Researcher: The target is thioredoxin from Bacillales: MAIVHVTDQTFETEVEKQEGTVLVDFWATWCGPCKMLSPVLDDFESEFGDQLKVAKINVDDNLQTTGNFAVMGVPTLILFQDGVAIDQVSGYRSKDQIKAWIDSQTK

The starting binder is a nanobody: EVQLVESGGGLVQAGGSLGLSCSASGLTSIPLASGWYRQAPGKQREFVARITRDGTTNYADTVKGRFTISRDNAKNTVYLQMNSLKPEDTAVYYCSSLDEDGRYYWGQGTLVTVSS

Predicted starting complex, target first:
Amino acid sequence: MAIVHVTDQTFETEVEKQEGTVLVDFWATWCGPCKMLSPVLDDFESEFGDQLKVAKINVDDNLQTTGNFAVMGVPTLILFQDGVAIDQVSGYRSKDQIKAWIDSQTK
Amino acid sequence: EVQLVESGGGLVQAGGSLGLSCSASGLTSIPLASGWYRQAPGKQREFVARITRDGTTNYADTVKGRFTISRDNAKNTVYLQMNSLKPEDTAVYYCSSLDEDGRYYWGQGTLVTVSS
């Protein structure tokens, strides 16, 4: 499964109406750590995409969703379980750190 | 420490006007963007307006033509002028600020009640 790029118009359908686990990356083009995180998420999705969905949303183009979750900075990863945000972390994370975090929240 | 404090909320009759202010302290530079969001009881927080460092403004469709965002950089203050108010505009209004390091700051909110 590929990383899904979502917008204010598609966020409900792609994230909030999805059963299971969705990892959402809030990012911006001017954000250096977001650029470092992007290949990490590609690798993460290639390995774990059959277990969970990975989505990305640009904060400058999608003001409604960014504000709705009171995002405190970029990058921010928010973990959704059955359409409900259950935890979030900010800043760069490695693939192993992301996996450990998700496991701690879903197990 | 950056702090955002909203003021100007209160009770107003439908059709009336109200001006909100958001004073920022602790800023080290002009924010990349500043904005207003609102949340009515039992509803999700809704985008209202944004102004970027370069002066570009964006508005939610529900407020276009009625609300105006502006900024005074010398006072580190962002304003929301709300005209032609409707009961549907009743909400807690939050200001936000995005700094150069990619951090968002949020105020504690100010209540606006529009009576019919």

How does it sit on the target?

Modeller: It has no reliably predicted position. All structures and binding changes here come from computation, not laboratory measurement. Numbering is sequential along each chain rather than by an antibody scheme.

Researcher: How does changing the binder's asparagine 58 to glutamate and glutamate 100 to aspartate affect predicted binding?

Modeller: Negatively. One replacement adds negative charge to CDR2, and the other shortens an acidic side chain in CDR3. Neither design has a dependable pose, so contacts cannot explain the loss. The starting design stays.

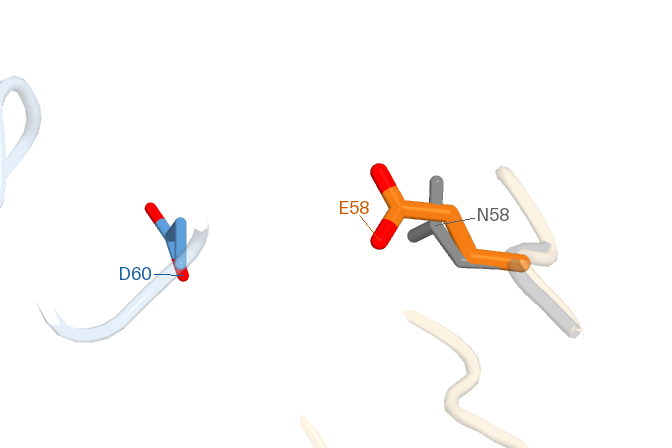
Asparagine 58 to glutamate near target Asp60, with the old binder laid onto the new pose, the old side chain gray, the new orange and the target blue. Each close-up shows one of several predicted models, with close polar atoms joined by dashes; the text counts only contacts that most of the models share.

Researcher: With arginine 103 to serine and tyrosine 104 to arginine, does the binder become less sticky?

Modeller: Yes, it is predicted to be less sticky than the start. This CDR3 pair moves a positive charge along by one position and removes an aromatic ring. The placement remains uncertain, and both replacements are dropped.

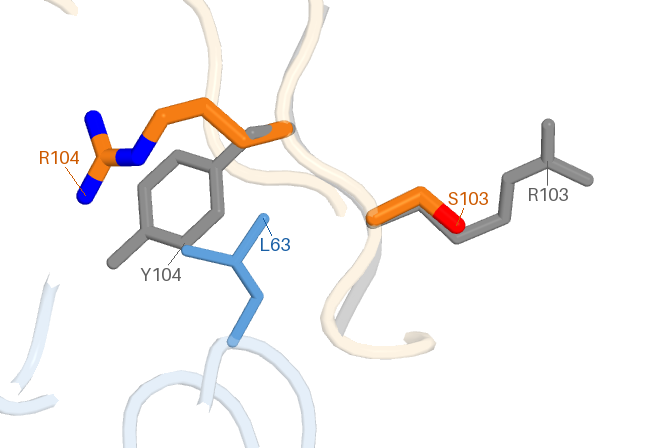
Arginine 103 to serine and tyrosine 104 to arginine near target Leu63, with the old binder laid onto the new pose.

Researcher: What affinity change is expected from asparagine 58 to glutamate alone?

Modeller: A decrease, so the start is kept. Exchanging this neutral amide for an acid is unfavorable by itself, though there is no trustworthy pose to show why.

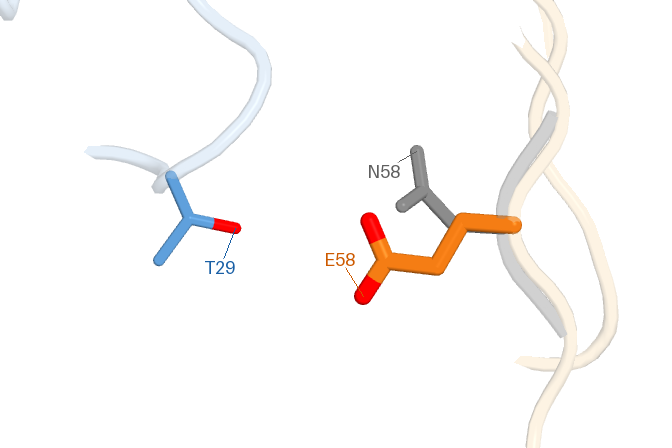
Asparagine 58 to glutamate near target Thr29, with the old binder laid onto the new pose.

Researcher: What is the predicted effect of glutamate 100 to aspartate with tyrosine 104 to phenylalanine?

Modeller: Negative, and neither is kept. Both are conservative CDR3 replacements, removing a methylene and a hydroxyl respectively. The binder still has no settled position, and I cannot separate their effects.

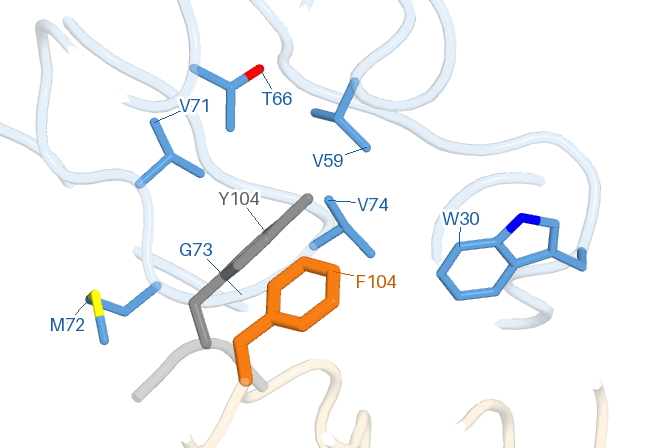
Tyrosine 104 to phenylalanine, with target Trp30, Val59, Thr66 and Val71 to Val74.

Researcher: Do alanine 33 to serine and threonine 56 to serine make the binder less sticky?

Modeller: No, it is predicted to be far stickier, and this becomes the best design so far. It now has a well-defined pose, yet neither Ser33 in CDR1 nor Ser56 in CDR2 consistently touches the target. They may influence loop shape, but the contacts don't explain the gain, and neither can take sole credit. Both carry forward.

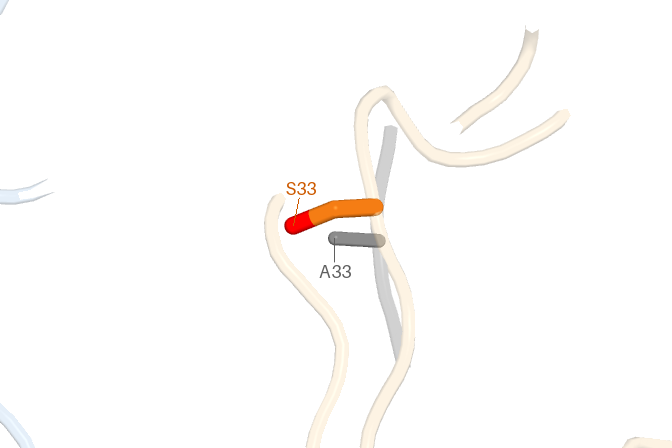
Alanine 33 to serine, with no target residue close enough to draw.

Researcher: What is the expected affinity change for aspartate 101 to tryptophan?

Modeller: None to speak of. Asp101 in CDR3 only grazes target Val74, and tryptophan finds no lasting contact. A large hydrophobic ring presumably adds little without a surface to rest against. Aspartate stays.

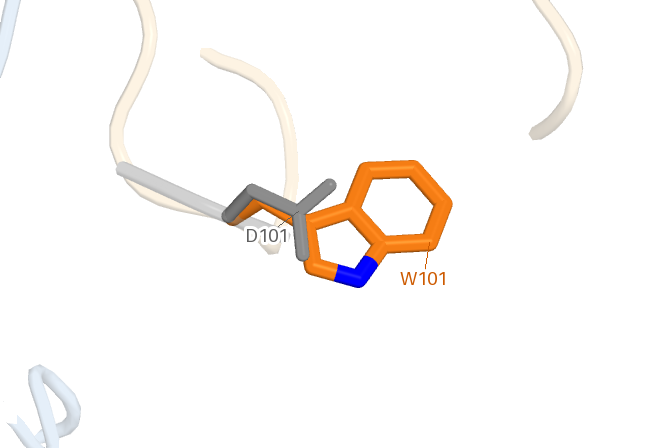
Aspartate 101 to tryptophan, with no target residue near enough to show.

Researcher: How do arginine 50 to tyrosine and glycine 102 to methionine affect modelled binding?

Modeller: Very negatively. In the best design so far, Arg50 in CDR2 forms a salt bridge with target Asp60, hydrogen-bonds to its backbone and lies against target Leu63. Gly102 in CDR3 makes a backbone-to-backbone hydrogen bond with target Val74. The variant cannot be placed reliably and is dropped. Lost charge, added bulk or both could be responsible.

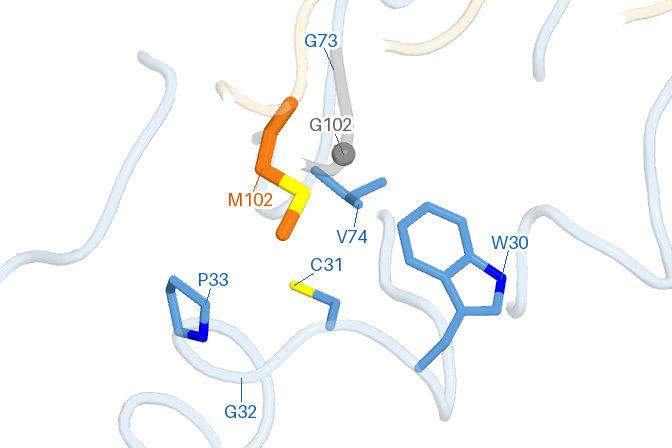
Glycine 102 to methionine, with target Trp30 to Pro33, Gly73 and Val74.

Researcher: With glycine 102 to tyrosine and tyrosine 104 to leucine, is the binder less sticky?

Modeller: Yes, much less in the prediction. Binder Tyr104 nestles against target Thr66, Val71, Met72 and Gly73, and its backbone hydrogen-bonds to that of Met72. Together with Gly102, it pairs CDR3 with a target loop. The variant has no clear pose, perhaps because adding one ring and removing another upsets that pairing. Neither replacement is kept.

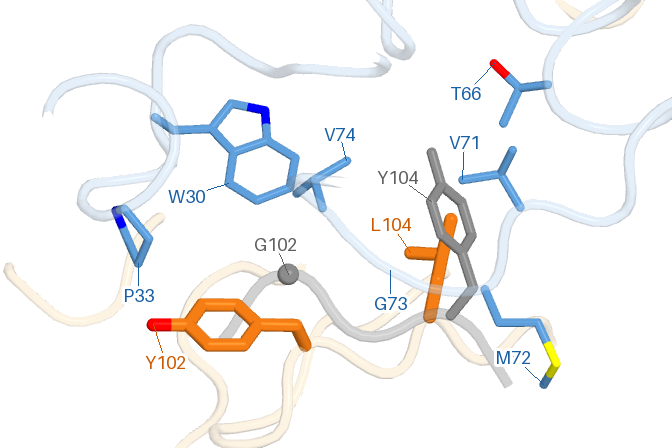
Glycine 102 to tyrosine and tyrosine 104 to leucine, with target Trp30, Pro33, Thr66 and Val71 to Val74.

Researcher: What affinity change is expected for leucine 32 to arginine?

Modeller: An increase, so Arg32 joins the two serines in the best design so far. Both side chains at this CDR1 position rest against target Trp30. Arginine can lay its flat, positively charged end over an aromatic ring, which may suit that tryptophan better. Binder Trp106, in the framework, also gains contact with target Ala70, so a shift in seating could contribute.

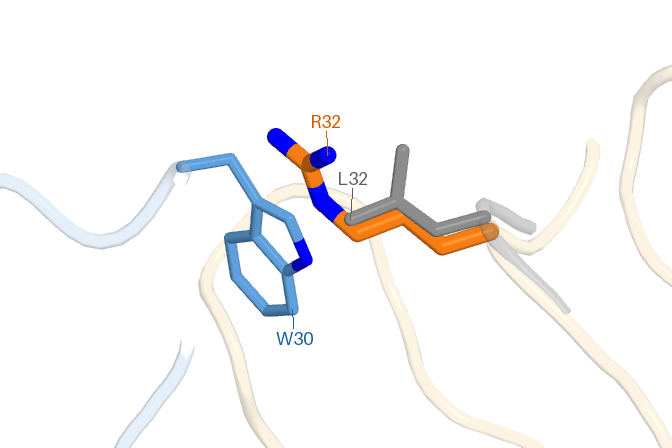
Leucine 32 to arginine beside target Trp30.

Researcher: What is the predicted effect of glycine 102 to threonine?

Modeller: Negative. Threonine keeps the backbone bond to target Val74, adds another hydrogen bond to that backbone, and touches target Trp30, Cys31 and Val74. These added contacts don't account for a loss. One possibility is that the loop needs a shape glycine adopts more easily than a branched residue. Glycine stays.

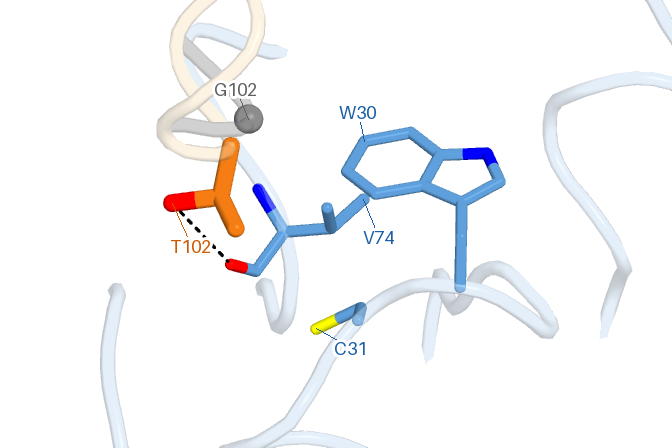
Glycine 102 to threonine, with target Trp30, Cys31 and Val74.

Researcher: Does arginine 50 to histidine make the binder less sticky?

Modeller: Yes, according to the prediction. Histidine still meets target Leu63 but loses the hydrogen bond to the backbone of target Asp60. The binder's framework Tyr37 also stops packing against Leu63. Histidine is shorter and mostly uncharged, so it probably cannot match arginine's reach. Arg50 is retained.

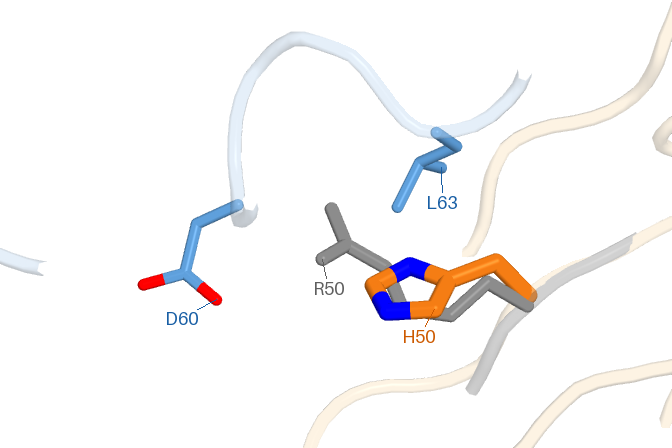
Arginine 50 to histidine, with target Asp60 and Leu63.

Researcher: What is the expected affinity change for arginine 32 to proline?

Modeller: A large decrease, so arginine stays. Proline still touches target Trp30, but framework packing is lost elsewhere: binder Tyr37 with target Leu63, binder Gln44 with target Asn68, and binder Trp106 with target Gly67. Proline's constrained backbone may reshape CDR1 and tilt the framework away from the target helix bearing those residues.

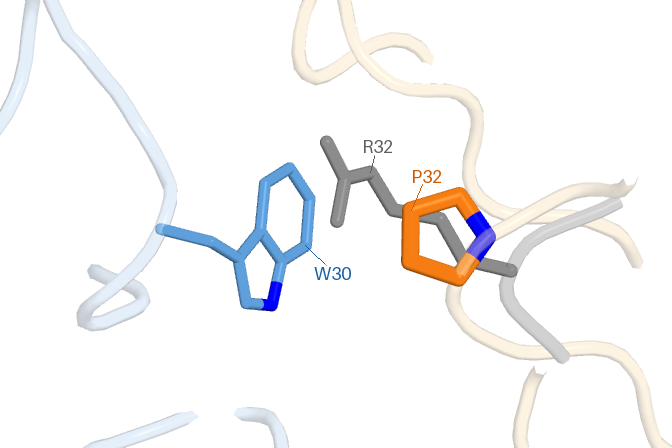
Arginine 32 to proline beside target Trp30.

Researcher: What effect does tyrosine 104 to phenylalanine alone have on predicted binding?

Modeller: A neutral one. Phenylalanine preserves the packing and the backbone bond to target Met72, and also reaches target Val59. The hydroxyl therefore seems dispensable in this design. With no clear gain, tyrosine remains.

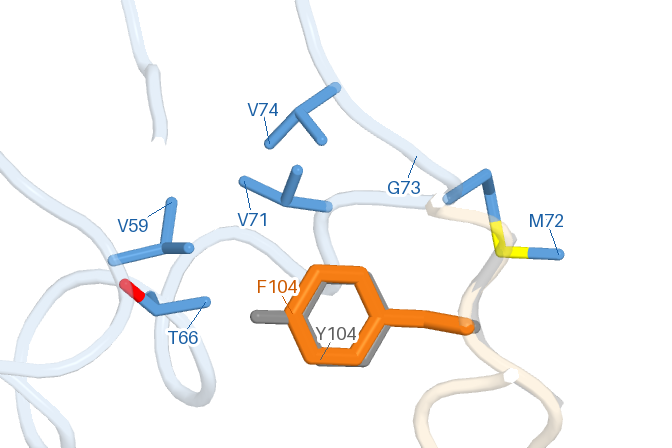
Tyrosine 104 to phenylalanine, with target Val59, Thr66 and Val71 to Val74.

Researcher: With arginine 103 to tyrosine and tyrosine 104 to threonine, does stickiness fall?

Modeller: Yes, it is predicted to fall sharply. Binder Arg103 only brushes target Met72 and Gly73, whereas Tyr104 is well seated against that loop. The variant's pose is uncertain, and it is discarded. Losing the ring at 104 is a plausible cause, though the neighboring replacement may matter too.

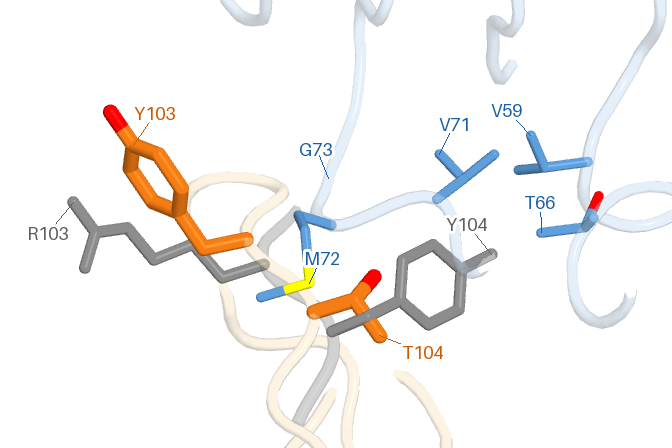
Arginine 103 to tyrosine and tyrosine 104 to threonine, with target Val59, Thr66 and Val71 to Gly73.

Researcher: What affinity change is expected from leucine 98 to glycine with arginine 103 to lysine?

Modeller: A large decrease. Leu98 in CDR3 leans on target Trp30, while glycine holds no contact there. Lysine skims target Met72 and Gly73 much as arginine does. Binder Tyr104 also loses its packing against target Thr66 and Val71. Removing leucine may loosen the loop, but the replacements are not separated, and both are dropped.

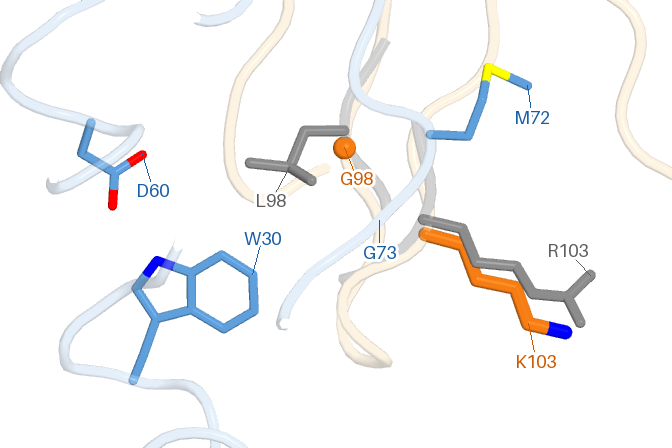
Leucine 98 to glycine and arginine 103 to lysine, with target Trp30, Asp60, Met72 and Gly73.

Researcher: What is the modelled effect of glycine 102 to tyrosine with tyrosine 104 to isoleucine?

Modeller: Strongly negative, so neither is kept. The original residues bond to the backbone of target Val74 and Met72, while the variant has no dependable placement. As with the leucine version, crowding at 102 or the missing ring at 104 could be the cause.

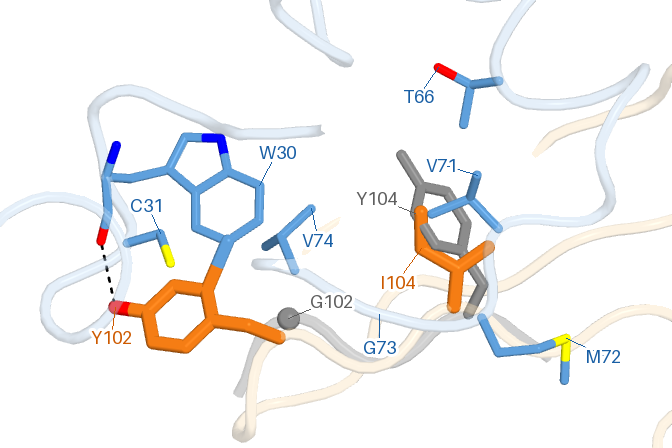
Glycine 102 to tyrosine and tyrosine 104 to isoleucine, with target Trp30, Cys31, Thr66 and Val71 to Val74.

Researcher: Do arginine 50 to asparagine and glycine 102 to leucine leave the binder less sticky?

Modeller: Yes, far less by prediction, and the variant is set aside. Its position on the target is unresolved. Asparagine may be too short for arginine's bond to target Asp60, and leucine may strain the loop beside target Val74. Both readings fit the earlier single replacements at these positions.

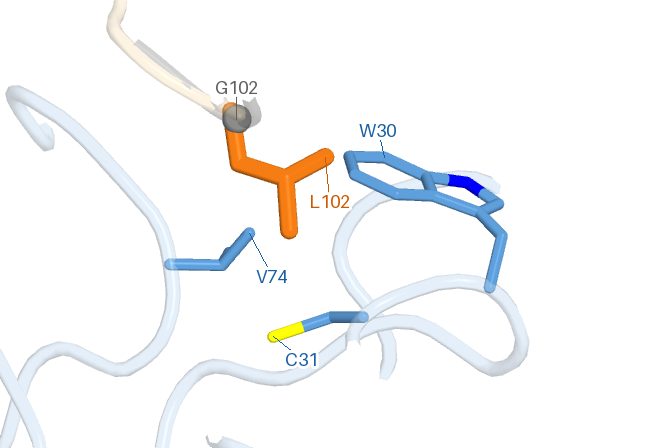
Glycine 102 to leucine near target Trp30, Cys31 and Val74, with the variant laid onto the earlier design's pose.

Researcher: Which design is best overall?

Modeller: The one combining leucine 32 to arginine, alanine 33 to serine and threonine 56 to serine. It is predicted to bind far better than the start, with a confidently modelled interface. Its sequence is: EVQLVESGGGLVQAGGSLGLSCSASGLTSIPRSSGWYRQAPGKQREFVARITRDGSTNYADTVKGRFTISRDNAKNTVYLQMNSLKPEDTAVYYCSSLDEDGRYYWGQGTLVTVSS

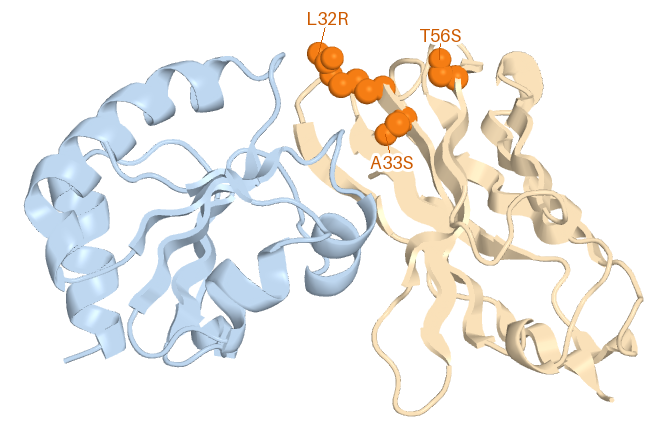
The whole final complex, with the target pale blue, the binder pale orange and side chains that differ from the start as orange spheres.

Researcher: What does this target want from a binder?

Modeller: The predictions favor covering three patches. At target Trp30, they favor arginine at binder position 32 alongside hydrophobic Leu98. Along the target loop from Val71 to Val74, they favor backbone pairing through glycine at 102 and an aromatic residue at 104, either tyrosine or phenylalanine.

Around the target helix, they favor the binder's long Arg50 reaching the Asp60 backbone, with binder Tyr37, Phe47 and Asn58 gathered on Leu63. The framework also meets target Gln64 through Arg45 and Phe47, Asn68 through Gln44, and Gly67 and Ala70 through Trp106. The serines at 33 and 56 are favored as a pair despite lacking steady contacts.

The predictions disfavor proline at 32, histidine at 50, threonine at 102 and, in the starting design, glutamate at 58. Bulkier residues at 102, nonaromatic ones at 104 and glycine at 98 also look best avoided, although that evidence comes only from paired replacements.